Mutations in a nanobody modelled against an IrrE N-terminal-like domain

The target is an IrrE N-terminal-like domain-containing protein from Gammaproteobacteria.

Target sequence: MIYIEGGTKTQRALSKELYYFCSQELAIKKQIDIDLKIQDIENAQAWTDHEGEGKFYIDIEKDLSSDQFITAFCHEMIHVIQHLRDKPISEKEAYQMESGLSEQFKLLNKN

Starting nanobody, numbered sequentially along the chain: QVQLVESGGGLVQAGGSLRLSCAASGFTFSSARMAWYRQAPGKEREWVAAIQLSNGDTRYADSVKGRFTISRDNAKNTVYLQMNSLKPEDTAVYYCNVRIPSGGRTYYDYWGQGTQVTVSA

All structures and binding effects described here are computed, and none are measured.

The first variant has glutamate in place of Asn55, a CDR2 residue of the binder that hydrogen-bonds to the target's Gln39 and the backbone of its Asp40. With this mutation, binding is expected to fall sharply relative to the starting design, which serves as the reference. Glu55 loses those bonds and lies near the target's Glu42. Like charges probably repel, and a carboxylate cannot donate hydrogen bonds as an amide does.

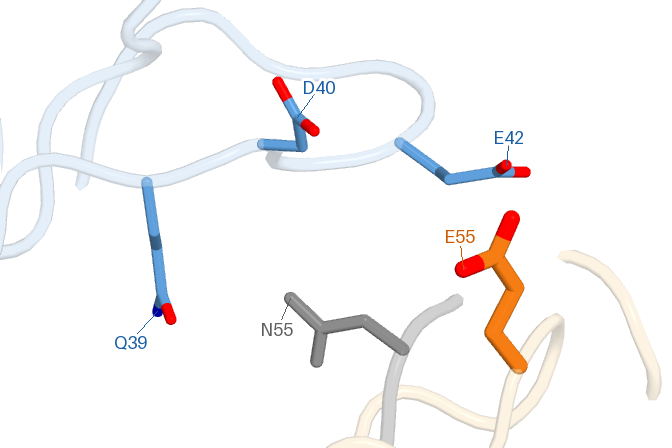
Glutamate (orange) in place of Asn55 (gray), with target residues Gln39, Asp40 and Glu42 (blue). Only one of the repeated predictions is pictured each time, with dashes for its possible hydrogen bonds; some don't hold up in repeat predictions, and the text doesn't count them.

Also in CDR2, leucine is tested in place of Arg59. The arginine forms salt bridges with the target's Asp35 and Asp59, hydrogen-bonds to the backbone of Asp35 and Ile58, and lies against Lys37 and Tyr57. Leucine leaves the predicted hold on the target far looser than that of the reference. No reliable binding arrangement emerges, plausibly because a short hydrocarbon cannot replace the charge and hydrogen bonds that arginine offers these strands.

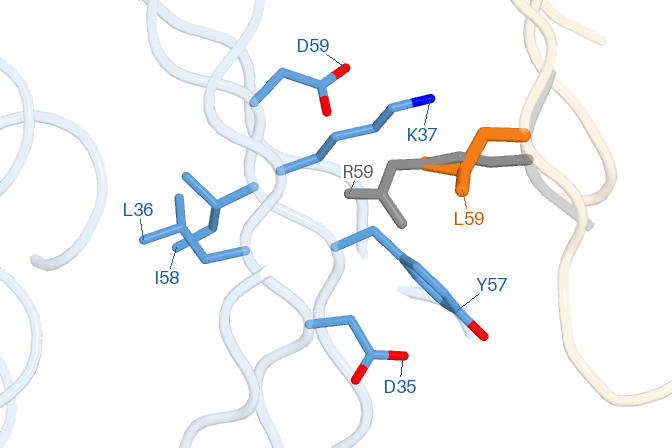
Leucine in place of Arg59, with target residues Asp35, Leu36, Lys37, Tyr57, Ile58 and Asp59.

The next variant has phenylalanine in place of Arg33, a CDR1 residue that rests on the target's Trp47 and pairs with its Asp49 and Asp59. With phenylalanine present, the binder is predicted to underperform the reference by a wide margin. The complex cannot be modelled with confidence. An aromatic ring could in principle cover the tryptophan, but it would leave the aspartates without this positive partner.

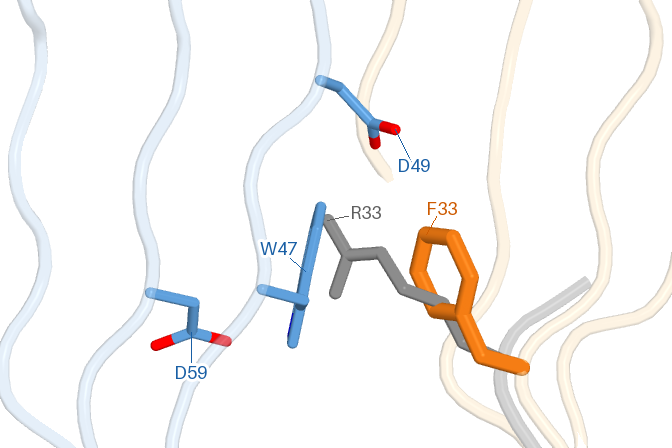
Phenylalanine in place of Arg33, with target residues Trp47, Asp49 and Asp59.

In CDR3, glycine is introduced in place of Pro101, which packs against the target's Asn43 and Trp47. Binding is expected to decrease relative to the reference. Gly101 only grazes these residues, and the salt bridge from the binder's Arg33 to the target's Asp59 disappears. Proline likely contributes both a packing surface and rigidity to the loop.

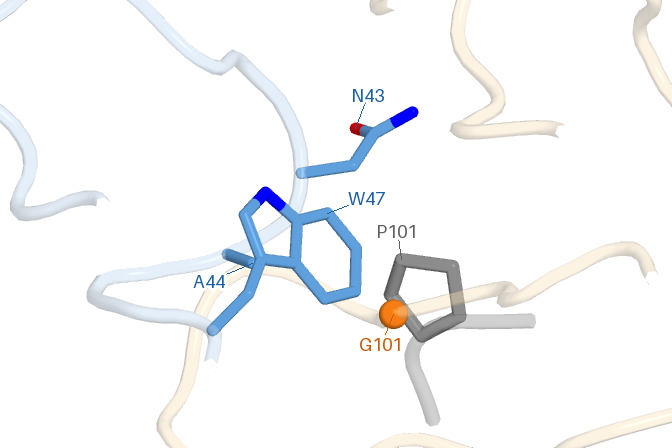
Glycine in place of Pro101, with target residues Asn43, Ala44 and Trp47.

Leucine in place of Asn55 changes the residue that bonds to the target's Gln39 and Asp40 backbone. The mutation leaves the modelled grip much weaker than in the reference, and the binder's placement is uncertain. Leucine is uncharged and close to asparagine in size, so this result and the glutamate result together suggest that the amide's hydrogen bonding matters.

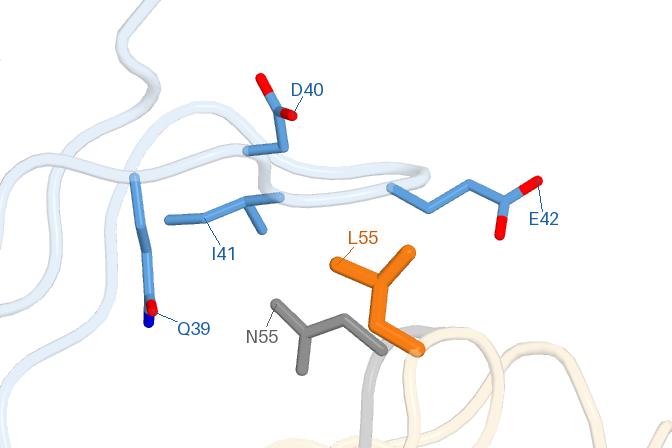
Leucine in place of Asn55, with target residues Gln39, Asp40, Ile41 and Glu42.

Another variant carries lysine in place of Arg99 in CDR3. The arginine lies on the target's Trp47, hydrogen-bonds to the Thr48 backbone and forms a salt bridge with Asp49. With lysine there, the binder is predicted to fall short of the reference. Lys99 keeps the packing and the salt bridge but loses the backbone bond. Charge alone appears insufficient, perhaps because arginine's broad guanidinium group can reach several acceptors at once.

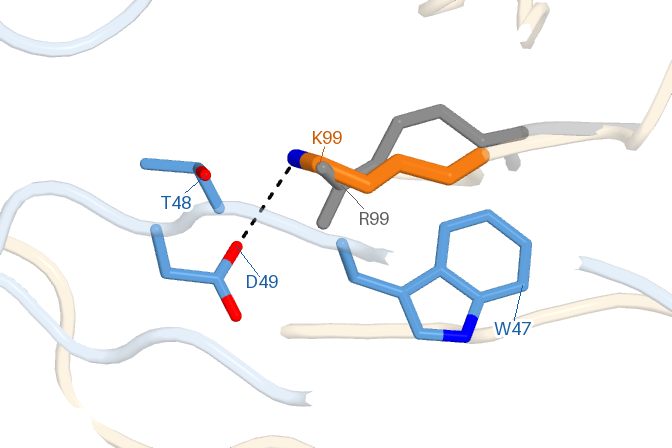
Lysine in place of Arg99, with target residues Trp47, Thr48 and Asp49.

Tyrosine is then tested in place of Arg33, the partner of the target's Trp47, Asp49 and Asp59. Binding of this variant is expected to drop far below that of the reference. As with phenylalanine, no dependable complex is obtained. A hydroxyl on the ring does not seem to compensate for the missing charge, and the ring may also fit poorly.

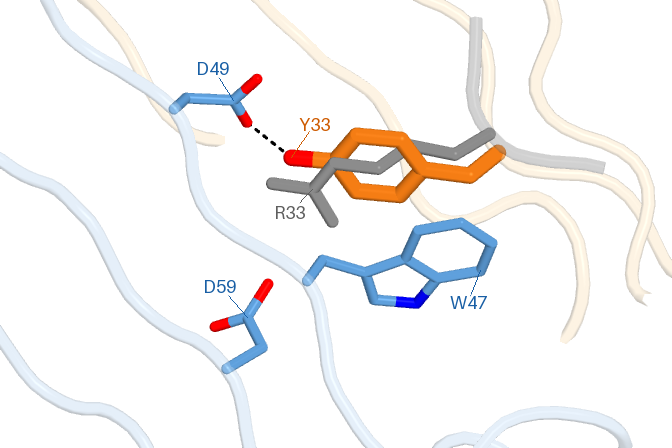
Tyrosine in place of Arg33, with target residues Trp47, Asp49 and Asp59.

Histidine in place of Ser54 alters a CDR2 residue that hydrogen-bonds to the backbone of the target's Ile41. The mutation greatly loosens the predicted hold compared with the reference. His54 rests against the target's Glu42 but lacks the backbone bond, and contacts made by the binder's Ser31, Arg33 and Trp47 are also lost. The larger ring probably prevents a close approach to this target loop.

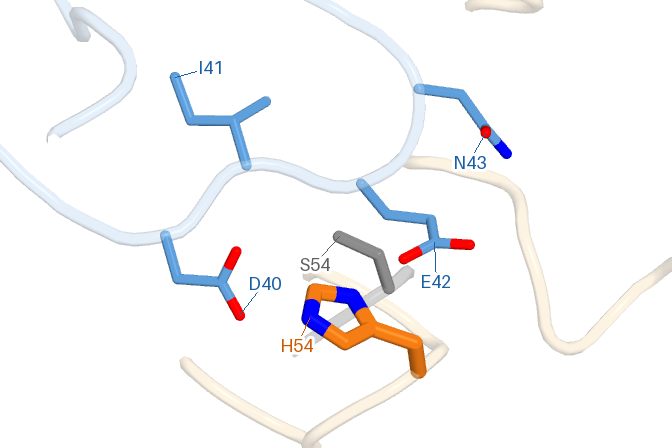
Histidine in place of Ser54, with target residues Asp40, Ile41, Glu42 and Asn43.

The next variant has glycine in place of Thr106, a CDR3 residue that hydrogen-bonds to the target's Tyr95 through both its side chain and its backbone. With glycine in position, the binder is predicted to outperform the reference. Gly106 retains only the backbone bond, so the contacts do not explain the gain, although glycine may let the loop turn with less strain. This variant becomes the reference.

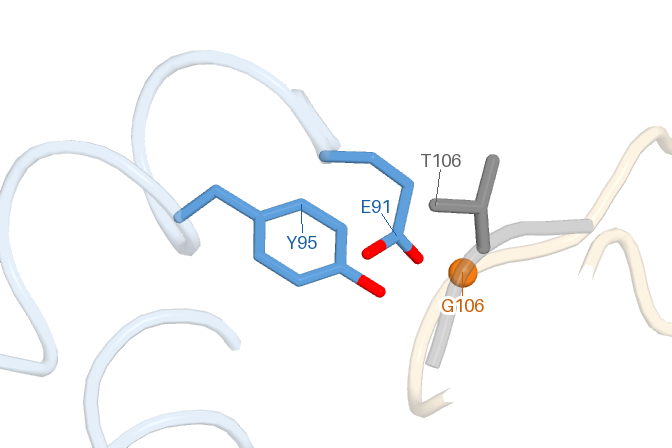
Glycine in place of Thr106, with target residues Glu91 and Tyr95.

One variant combines methionine in place of Ser31, in CDR1, with leucine in place of Ser54. The former serine touches the target's Asn43, and the latter bonds to its Ile41 backbone. Binding is expected to decrease greatly relative to the reference. The model gives no trustworthy position for the binder. Bulk at position 54 would fit the histidine result, but the effects of the two mutations cannot be separated.

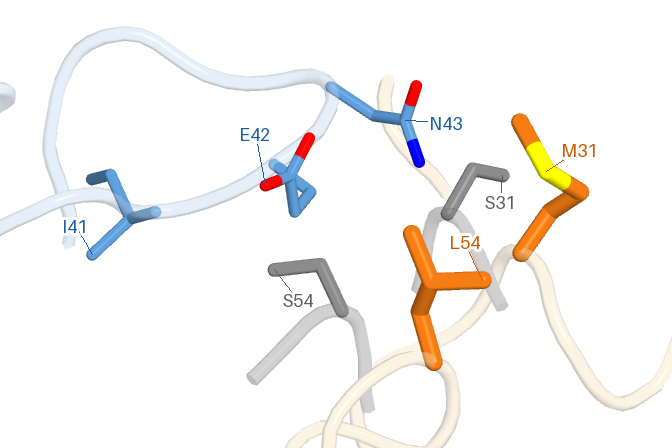
Methionine in place of Ser31 and leucine in place of Ser54, with target residues Ile41, Glu42 and Asn43.

In CDR3, tryptophan is introduced in place of Arg105. The arginine hydrogen-bonds to the target's Gln45 and Tyr95, pairs with Glu98, and lies along the helix bearing Thr71, Ala72 and His75. Tryptophan leaves the predicted hold tighter than that of the reference. Trp105 gives up the salt bridge but keeps the backbone bond to Tyr95, and it packs against the target's Ala44, Gln45, Leu64, Gln68, Ala72 and His75. Filling this partly nonpolar pocket seems to be worth more than the charge pair. The variant, carrying Trp105 and Gly106, is the new reference.

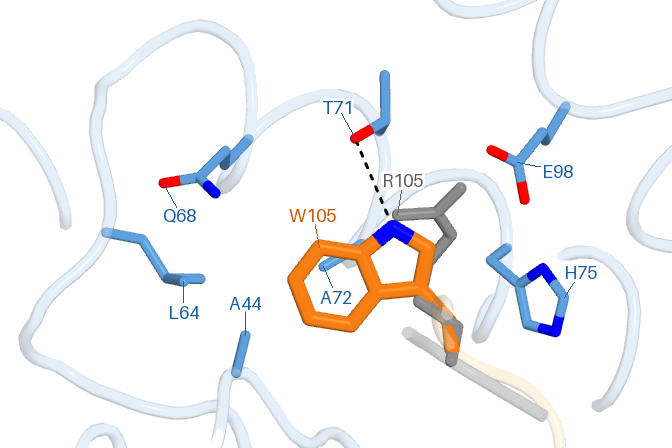
Tryptophan in place of Arg105, with target residues Ala44, Leu64, Gln68, Thr71, Ala72, His75 and Glu98.

Aspartate in place of Tyr108 changes a CDR3 residue that has no persistent contact with the target. With this mutation, the binder is predicted to perform far below the reference. Asp108 makes no lasting contact either, and small changes elsewhere do not account for the loss. The tyrosine may support the loop's shape, or added negative charge may be unfavorable near an acidic target surface.

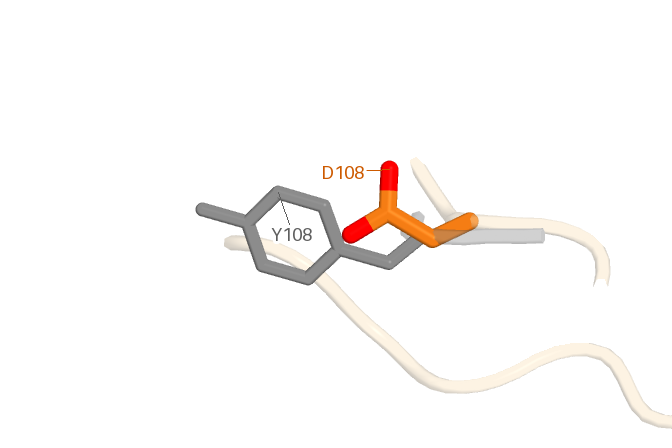
Aspartate in place of Tyr108, with no target residue close enough to be drawn.

The following variant has arginine in place of Trp105 and valine in place of Gly106. In the reference, the tryptophan fills the pocket by the target's Leu64 and Ala72, and the glycine backbone bonds to Tyr95. Binding is expected to weaken relative to the reference. Arg105 regains the salt bridge to the target's Glu98 but misses Ala44, Leu64 and Gln68, while Val106 touches Glu91 and Tyr95 without the backbone bond. The earlier comparison at position 105 suggests that losing tryptophan contributes, but valine's own effect is unresolved.

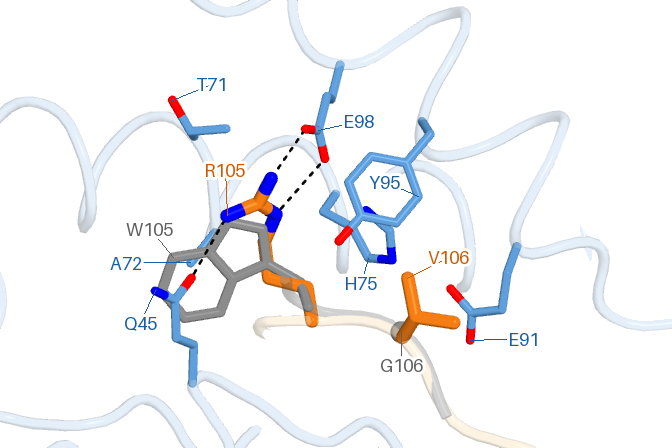
Arginine in place of Trp105 and valine in place of Gly106, with target residues Gln45, Thr71, Ala72, His75, Glu91, Tyr95 and Glu98.

Tyrosine in place of Trp105 puts a different aromatic residue where the indole meets the target's Ala44, Gln45, Leu64, Gln68, Ala72 and His75. The mutation leaves the computed hold looser than that of the reference. Tyr105 keeps much of the packing and hydrogen-bonds to the target's Gln68 backbone, but it no longer touches Leu64 or Gln45. The smaller ring probably fills the pocket less completely.

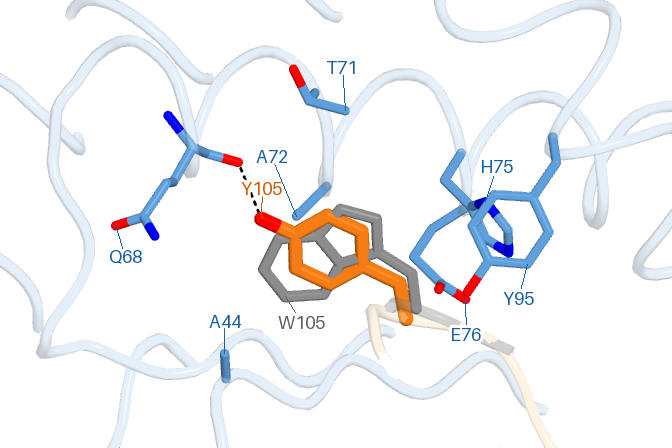
Tyrosine in place of Trp105, with target residues Ala44, Gln68, Thr71, Ala72, His75, Glu76 and Tyr95.

Another CDR3 variant pairs arginine in place of Gly104 with methionine in place of Asp109. The glycine only brushes the target's Ala44 and Tyr95, and the aspartate has no stable target contact. With both mutations, the binder is predicted to surpass the reference. Arg104 packs against the target's Ala44 and bonds to Tyr95 through its backbone, while Met109 makes no sustained contact. The binder's Trp105 trades its contacts with Gln45 and Tyr95 for backbone hydrogen bonds to Ala44 and His75 and packing on Thr71. A reseated loop or a more positive net charge could explain the gain, and neither mutation can be credited alone. Both are carried into the new reference.

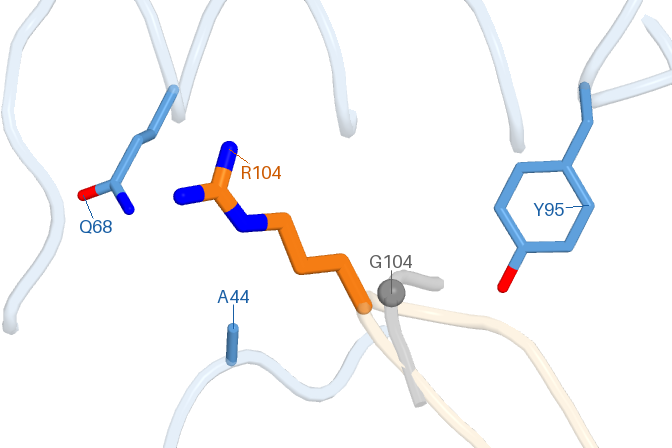
Arginine in place of Gly104, with target residues Ala44, Gln68 and Tyr95.

Histidine is tested in place of Arg33, which still lies on the target's Trp47 and pairs with Asp49 and Asp59. Binding is expected to decline relative to the reference. His33 keeps the tryptophan contact and hydrogen-bonds to Asp49, but the salt bridges are gone. As with phenylalanine and tyrosine, the likely shortcoming is the lack of a long, positively charged side chain.

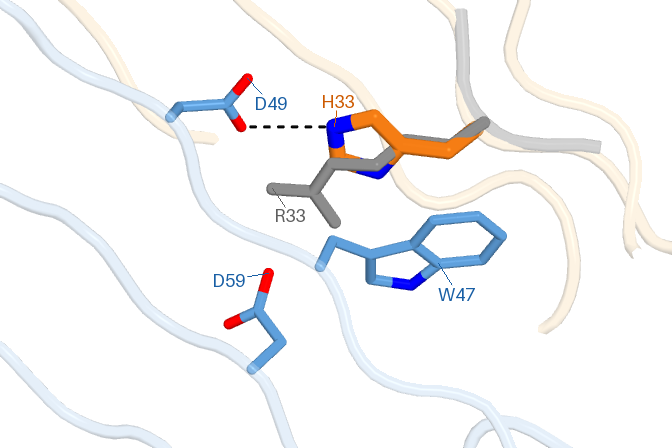
Histidine in place of Arg33, with target residues Trp47, Asp49 and Asp59.

Tyrosine in place of Trp105 is also examined alongside Arg104 and Met109. Here the tryptophan packs against the target's Ala44, Ala46, Leu64, Gln68, Thr71, Ala72 and His75, with hydrogen bonds to Ala44, His75 and Glu98. Tyrosine leaves the predicted hold much looser than that of the reference. Tyr105 keeps some helix packing and turns toward the target's Gln45, Tyr95 and Glu98, losing Ala44, Ala46, Leu64 and Gln68. The larger penalty may reflect the more extensive contacts that tryptophan makes in this background.

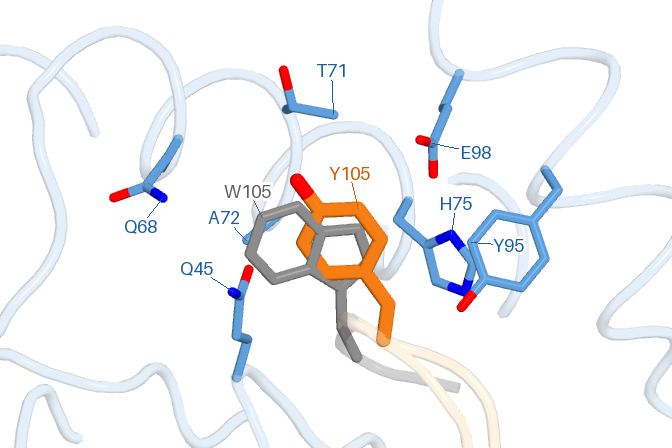
Tyrosine in place of Trp105, with target residues Gln45, Gln68, Thr71, Ala72, His75, Tyr95 and Glu98.

The best design overall carries Arg104, Trp105, Gly106 and Met109. It is predicted to bind far better than the starting nanobody, and its interface is modelled with confidence.

Final sequence: QVQLVESGGGLVQAGGSLRLSCAASGFTFSSARMAWYRQAPGKEREWVAAIQLSNGDTRYADSVKGRFTISRDNAKNTVYLQMNSLKPEDTAVYYCNVRIPSGRWGYYMYWGQGTQVTVSA

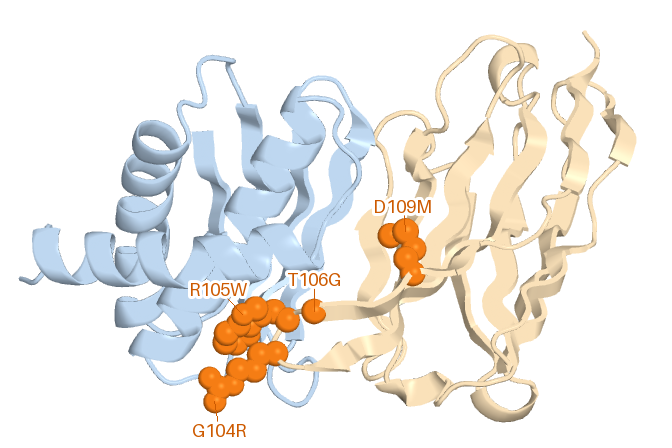
The final complex, with the target in pale blue, the binder in pale orange and side chains that differ from the start as orange spheres.

Against the target's strands, the predictions favor arginine at binder positions 33, 59 and 99, where it pairs with the target's Asp35, Asp49 and Asp59 and packs against Trp47 or Tyr57. Beside the target's Gln39 to Glu42 segment, they favor the small hydrogen-bonding side chains of Ser54 and Asn55. In CDR3, they favor proline at 101 against the target's Trp47, tryptophan at 105 in the pocket by Leu64, Ala72 and His75, and glycine at 106 beside Tyr95. Arg104 and Met109 are supported only as a pair. The predictions argue against replacing the arginines at 33, 59 and 99, even with lysine at 99, and against bulk at 54, glutamate or leucine at 55, a smaller ring at 105, and aspartate at 108, although that position makes no steady contact with the target.